How does a small helical protein hold on to a surface that is greasy in one place and charged in the next? The target is a sigma24-like protein, a specialized sigma subunit of DNA-directed RNA polymerase from Bacteroidota. The site lies on its helices, where aromatic and aliphatic side chains sit among acids, amides and a lysine. A binder must cover the nonpolar part without stranding the polar groups beside it. Structures and outcomes alike are computed, not measured: each binding verdict is read from how the interface of a predicted complex scores.

Target sequence: MYDIFSTVEDKFLLDLIEKAKNKDQKSQTKLINKFWVSVFSFVMKKVKNEIEADEITVNVFSKVLSKIDLYDPNFQFKTWVLTIAQNTIIDYWRKKNRDSETSIEYMEEFRNTLVKSPEELLISEEEDKEIIKVIESLEANYQEIINLRFFEEKSIKEISDILNISVSNTKVRIMRAKKVLKELLKNNINGK

Starting binder, 63 residues: SYTREERRERLEEMIRRVEAFVRAGGSDTEALVLHLLKPAERFFRDGNYEAFDKAIDLLFTMV

The predicted pose of the binder on its target:
Amino acid sequence: MYDIFSTVEDKFLLDLIEKAKNKDQKSQTKLINKFWVSVFSFVMKKVKNEIEADEITVNVFSKVLSKIDLYDPNFQFKTWVLTIAQNTIIDYWRKKNRDSETSIEYMEEFRNTLVKSPEELLISEEEDKEIIKVIESLEANYQEIINLRFFEEKSIKEISDILNISVSNTKVRIMRAKKVLKELLKNNINGK
Amino acid sequence: SYTREERRERLEEMIRRVEAFVRAGGSDTEALVLHLLKPAERFFRDGNYEAFDKAIDLLFTMV
């Protein structure tokens, strides 16, 4: 049985969204203020650089306001905003790759983006939404295995023990993470 | 798109509006407005005009 306060909050949020679609400045401001900390925290966990996190977060809310007509109310609004944030982070790193040669500097920045932070898990616990967890789990799985293998240089056996999964599963996850990383690098080159 | 001088004028106008917004008091968005002004000034100083324009547009929505 749903909590009456939870139902009221959802109706309030939907009303703000509809007014923001109609360019009501007060409602747009309330949406930005309501989600700013969540977006900034999400971005900060992935980039680990306050100056870059400020730029990305500004870009996220610029996109949220410009794309708000595309929001499908069958999905949680916070999940939609965080999906924009994730895509904005990816686009940010793609732009840095186009502005610099394919280089060791690009790979260092990409590794830093993939480094998992315990703070991401703590924030997710406060916002225990299945869709947000799915999005972060897809990246967290790749981020964790990439960090352990390529940045901390753990052996496959050590990773298997750390993650409490089989050696075979560890090998499969490493292979999948390498494929995803290779496709991201390929897409950056072709995006020029 | 804006020239650097036009952007300077927009920044100066925003600073005036933020000062008035803070002086009026009582807004629950005051902390966010004050926070966002600092990176906006940094973006202008560093010549990051794409980020500057987006930050200023957000601030004009808020104040």

In the starting model, binder helices 2 and 3 make the contacts. Binder L32, L36, L58 and M62 cover nonpolar parts of the site, including target I32, W36, V58 and F61. Around them, binder H35 hydrogen-bonds to target D54, N48 to target E55 and K54 to target N59, while binder E50 forms a salt bridge with target K95. The starting design is the first current lead.

## Variant 1: D28->E

What happens when D28, in the loop before binder helix 2, gains a slightly longer side chain with the same charge?

Result: The replacement is predicted to be harmful. D28 makes only slight contact with target N33, whereas E28 forms a salt bridge with target K30. The binder also shifts, so one added charge pair probably doesn't repay the change in fit. The lead stays as it was.

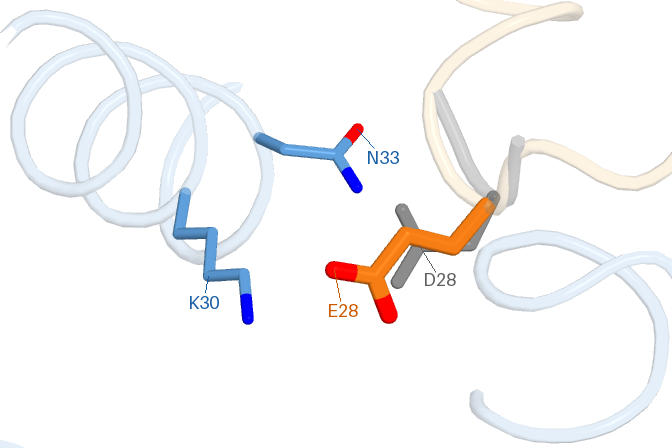
D28->E in close-up, with the old side chain gray, the new one orange, and target K30 and N33 blue. These views use one predicted model apiece and draw its polar contacts as dashes; only those that persist from model to model count as bonds in the text.

## Variant 2: D28->A + L36->V + E50->R

Can the lead take three replacements at once: a loop acid removed, a helix 2 leucine shortened, and a helix 3 acid turned into a base?

Result: Together they are predicted to be severely harmful, and the model no longer places the complex reliably. In the lead, L36 rests on target W36 and E50 pairs with target K95. Arginine would bring like charge towards that lysine, a likely problem, but the trial can't divide the blame among the three. The lead is unchanged.

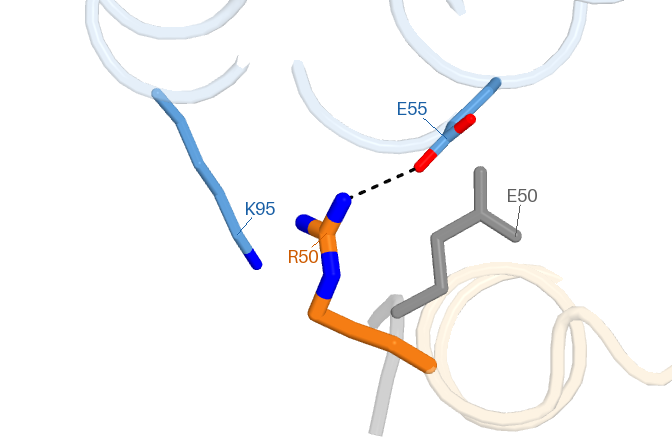
E50->R in close-up, with target E55 and K95.

## Variant 3: T29->K

Binder T29 sits at the start of helix 2, against target T29 and N33. Does a long, positively charged side chain work there?

Result: Lysine is predicted to be severely harmful here, leaving no dependable model of the bound state. The old threonine is small and in direct contact with the target; a plausible reading is that lysine is too bulky for that space. The lead keeps T29.

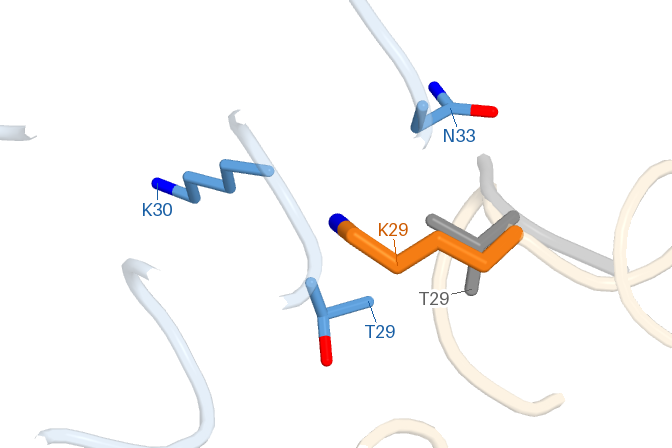
T29->K laid onto the earlier design's pose, with target T29, K30 and N33.

## Variant 4: L58->I

L58, on binder helix 3, packs against target V58 and F61. Is isoleucine, equally greasy but branched differently, an even trade?

Result: It is predicted to be harmful. I58 still touches both target residues, but the binder moves. Binder A31 gains a contact with target F150 and T61 gains one with target Q25, while T61's backbone hydrogen bond to target T29 disappears. Side-chain shape, rather than greasiness alone, may matter here. L58 remains.

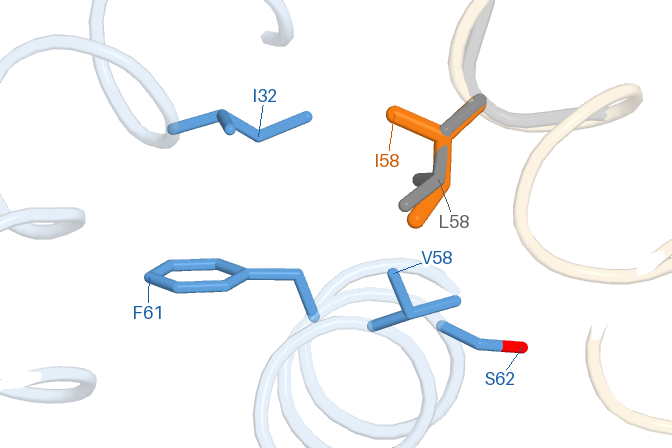
L58->I, the old binder laid onto the new pose, with target I32, V58, F61 and S62.

## Variant 5: K54->S

K54, on binder helix 3, hydrogen-bonds to target N59 and lies against N59 and S62. Can a short, neutral serine take over?

Result: Serine is predicted to be harmful. It makes only glancing contact with target V58 and S62, and the hydrogen bond to N59 is gone. The likely reason is length: serine is too short to replace what lysine does. K54 stays in the lead.

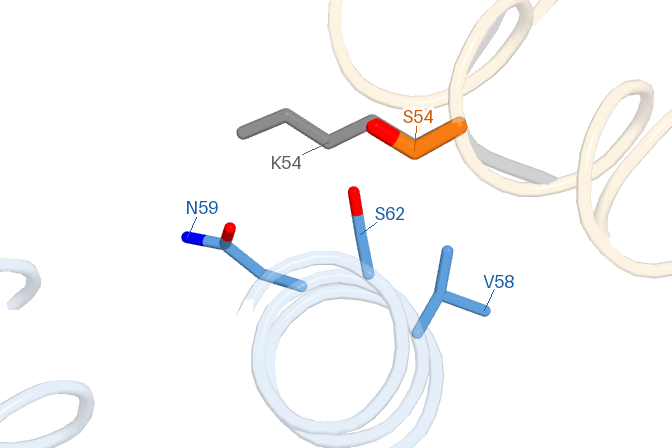
K54->S in close-up, with target V58, N59 and S62.

## Variant 6: A51->K

A51, on binder helix 3, packs against target E55. Would a lysine, opposite in charge to that glutamate, do better?

Result: The replacement is predicted to be severely harmful, with no trustworthy placement of the binder. Opposite charges attract, yet that isn't enough here. Lysine is far larger than alanine, and crowding is a reasonable inference, though there are no new contacts to confirm it. The lead is kept.

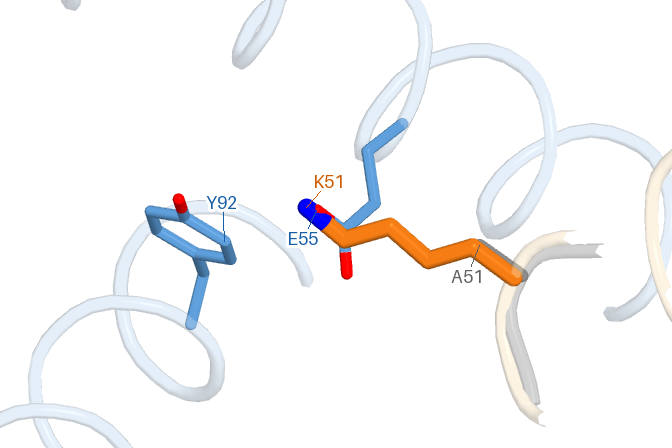
A51->K laid onto the earlier design's pose, with target E55 and Y92.

## Variant 7: N48->K

N48, in the loop between binder helices 2 and 3, hydrogen-bonds to target E55. What if a lysine meets that acid instead?

Result: This variant is predicted to be harmful, even though K48 does form a salt bridge with target E55. The binder shifts, and the backbone hydrogen bond from binder T61 to target T29 is lost. The gain in charge pairing probably comes at the expense of fit elsewhere. N48 is retained.

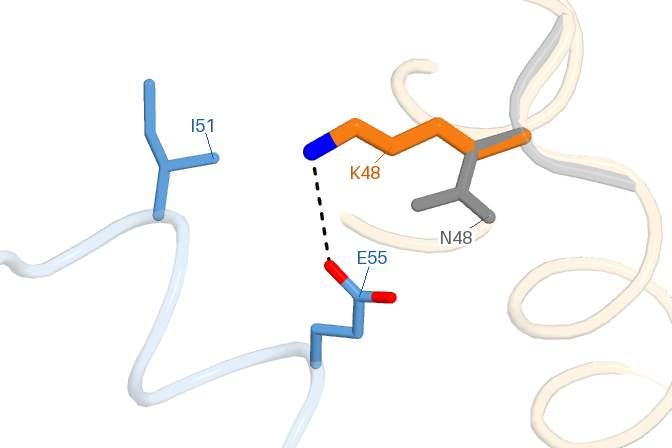
N48->K, the old binder laid onto the new pose, with target I51 and E55.

## Variant 8: A55->E

A55, on binder helix 3, packs against target V58. Can this small side chain become a glutamate?

Result: Glutamate is predicted to be severely harmful, and the modelled complex loses its reliable arrangement. Alanine sets a small nonpolar surface against a nonpolar valine; glutamate puts a larger, charged group there, which probably suits neither the space nor the neighbor. The lead holds on to A55.

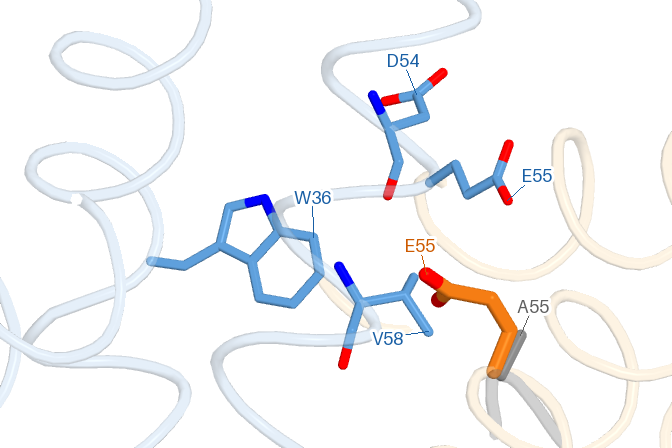
A55->E laid onto the earlier design's pose, with target W36, D54, E55 and V58.

## Variant 9: L58->A

Back at L58, how much of the side chain is needed against target V58 and F61? Alanine keeps it nonpolar but cuts it short.

Result: The cut is predicted to be severely harmful, with no confident model of how the two proteins meet. Alanine has much less surface to offer the target's valine and phenylalanine, so lost nonpolar contact is the likely cause. L58 is not replaced.

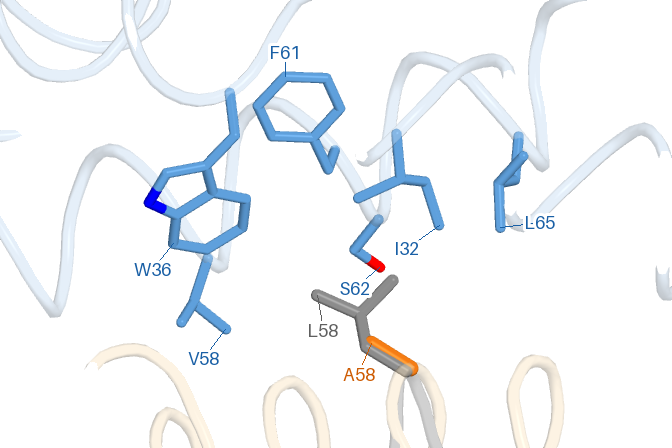
L58->A laid onto the earlier design's pose, with target I32, W36, V58, F61, S62 and L65.

## Variant 10: K54->Q

At K54, does glutamine, which is neutral but longer than serine, preserve the contact with target N59?

Result: It does, yet the variant is predicted to be severely harmful. Q54 hydrogen-bonds to target N59 and packs on it, losing only the contact with S62, while the binder as a whole shifts. Those contacts don't explain so large a drop. The lead keeps its lysine.

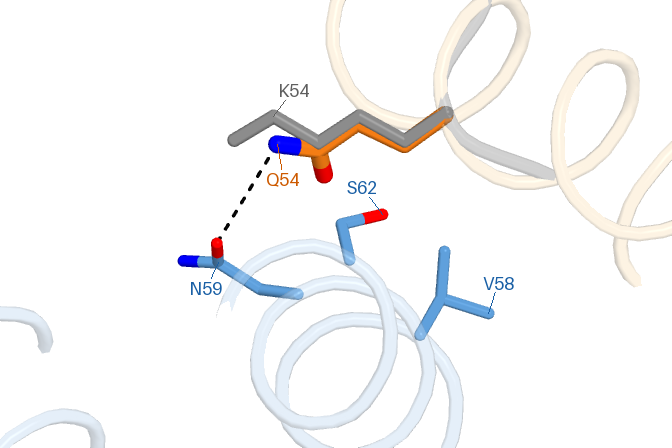
K54->Q, the old binder laid onto the new pose, with target V58, N59 and S62.

## Variant 11: T29->A

Binder T29 touches target T29 and N33. What if its side chain is trimmed to alanine?

Result: Alanine is predicted to be helpful. A29 keeps its contact with target N33 but gives up the one with target T29, and the backbone of neighboring binder D28 now hydrogen-bonds to N33. The smaller side chain may allow that closer approach. T29->A is carried forward in a new current lead.

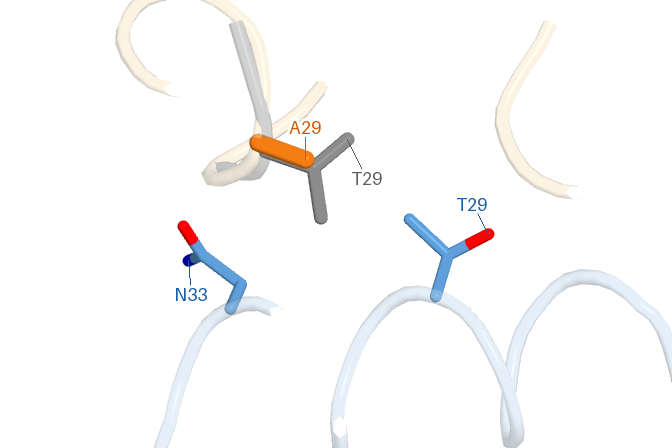
T29->A, the old binder laid onto the new pose, with target T29 and N33.

## Variant 12: L58->V

With A29 in place, can L58 become valine, which is nonpolar but shorter than leucine?

Result: Valine is predicted to be severely harmful. L58 packs on target V58 and F61; V58 in the binder touches target S62 instead. Nonpolar contact is exchanged for contact with a polar residue, probably because the shorter side chain can't cover the same surface. The lead retains L58 and A29.

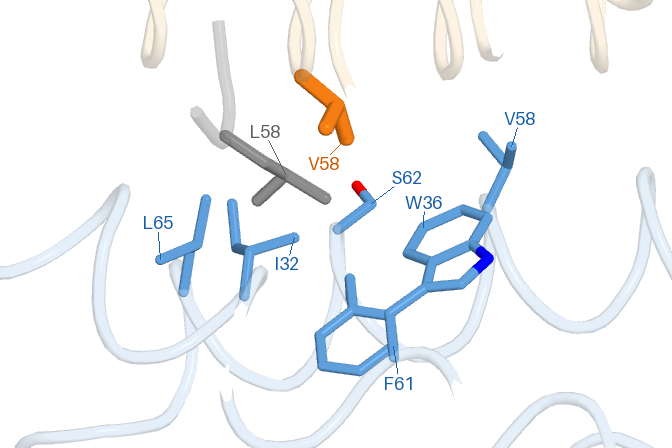
L58->V in close-up, with target I32, W36, V58, F61, S62 and L65.

## Variant 13: P39->A

P39, on binder helix 2, packs against target D54. Is the proline needed, or can alanine stand in?

Result: The replacement is predicted to be helpful, although A39 makes less contact with target D54 than P39 did. The binder also settles into a shifted pose. The listed contacts don't account for the gain. P39->A joins T29->A in the current lead.

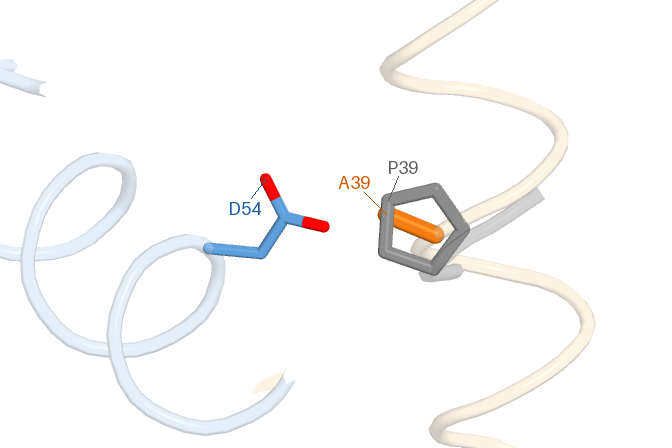
P39->A, the old binder laid onto the new pose, with target D54.

## Variant 14: L32->R + H35->Y + F43->E

Three helix 2 residues change together. In the current lead, L32 packs on target I32, N33 and W36; H35 packs on W36 and hydrogen-bonds to D54; F43 packs on D54 and E55. Can they be arginine, tyrosine and glutamate?

Result: The set is predicted to be severely harmful, and no dependable complex emerges. Two nonpolar side chains become charged, and E43 would sit near two target acids, so repulsion is a fair suspicion. Still, the individual effects can't be separated. The lead is untouched.

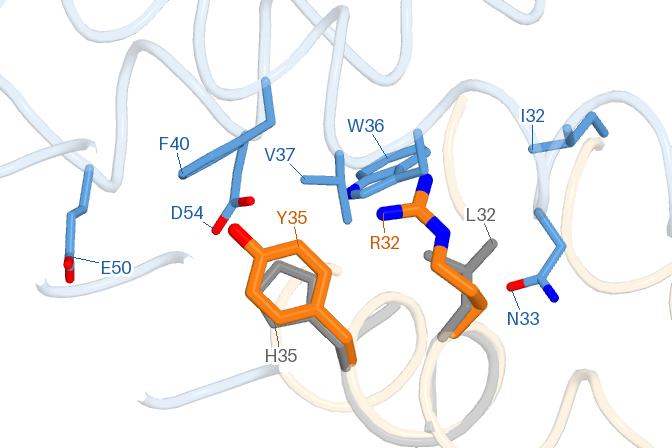
H35->Y and L32->R laid onto the earlier design's pose, with target I32, N33, W36, V37, F40, E50 and D54.

## Variant 15: H35->T

What if H35 changes alone, to the smaller, polar but non-aromatic threonine?

Result: Threonine is predicted to be harmful. It makes no lasting contact with the target, so both the packing on W36 and the hydrogen bond to D54 vanish. Threonine is probably too small to do histidine's two jobs. H35 stays.

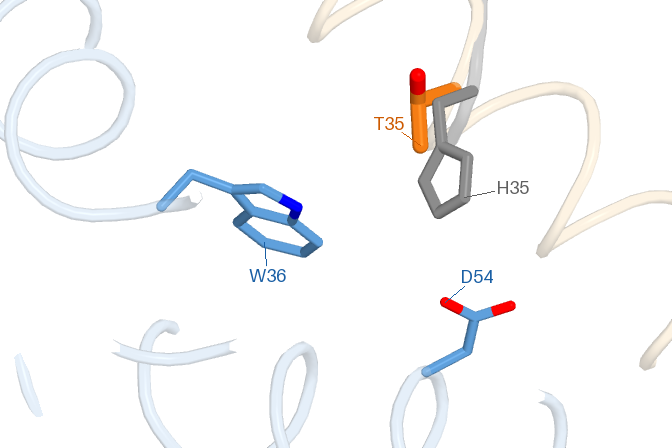
H35->T in close-up, with target W36 and D54.

## Variant 16: R23->A + R42->Q + T61->I

This variant removes two positive charges and makes a helix 3 residue greasier. R23, on helix 1, has no steady target contact; R42 packs on target I51, and T61 on target Q28. Do the changes work together?

Result: The combination is predicted to be helpful. A23 still has no steady contact and Q42 still packs on I51, while I61 reaches target Q25 as well as Q28. Binder A39 also packs on D54 now. Isoleucine's added nonpolar surface may contribute, but no single replacement can claim the gain. All three enter the current lead.

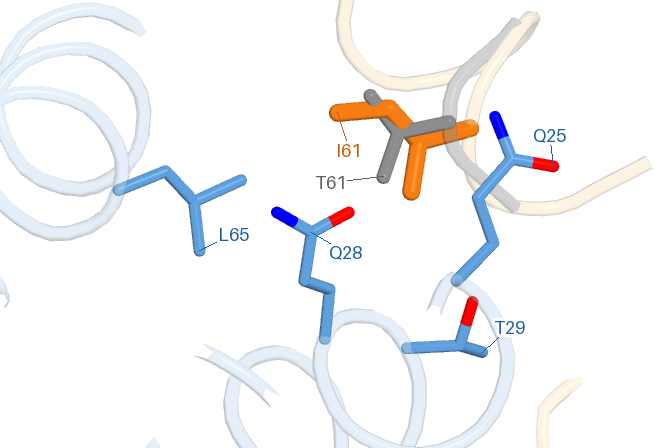
T61->I in close-up, with target Q25, Q28, T29 and L65.

## Variant 17: L58->K

Does L58 tolerate lysine, which is long enough to reach but carries a charge?

Result: Lysine is predicted to be severely harmful, and the binder no longer has a credible docked position. L58 sits on target V58 and F61, neither of which can balance a positive charge; that mismatch is the probable reason. The lead keeps leucine.

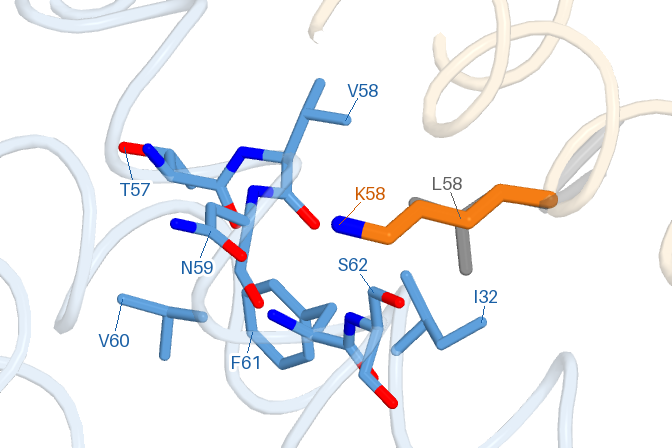
L58->K laid onto the earlier design's pose, with target I32, T57, V58, N59, V60, F61 and S62.

## Where does the design end up?

The best design overall carries T29->A, P39->A, R23->A, R42->Q and T61->I. It is predicted to be far better than the starting design, with a confidently modelled interface.

Final binder: SYTREERRERLEEMIRRVEAFVAAGGSDAEALVLHLLKAAEQFFRDGNYEAFDKAIDLLFIMV

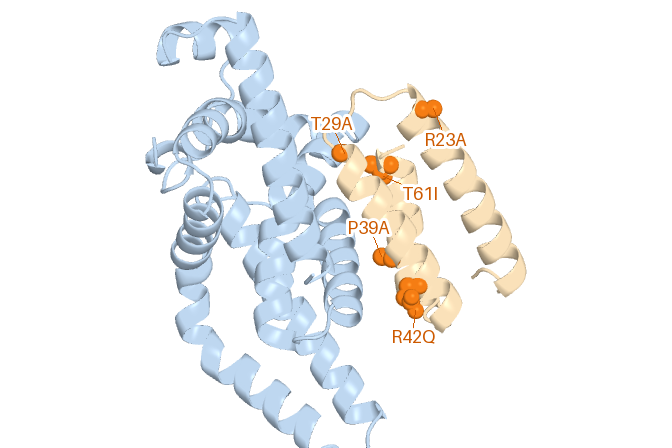
The whole final complex, target pale blue and binder pale orange, with the side chains that differ from the start as orange spheres.

## What does this target want from a binder?

The predictions favor a nonpolar center with well-placed polar contacts around it. Binder L58 is the clearest case: against target V58 and F61, leucine outperforms isoleucine, valine, alanine and lysine, so both shape and greasiness seem to count. L32 and L36 cover target W36 and its surroundings, but they are tested only within groups, so their separate importance is less certain.

Small side chains are favored where helix 3 runs close to the target. A51 and A55 each fare badly when made large and charged. At position 29, alanine is preferred to threonine, and lysine does far worse. Alanine is also preferred to proline at position 39, for reasons the contacts leave open.

At the polar edge, the predictions favor H35 for target W36 and D54, N48 for target E55, and K54 for target N59. E50 faces target K95, where an acid makes sense, though its reversal is tested only alongside other changes. Isoleucine at 61 looks promising with the same caution.

What should a designer avoid? Mainly, charge placed against the nonpolar center, bulk where alanine fits, and the assumption that a new salt bridge must help. D28->E and N48->K each gain one, and both are still predicted to be worse.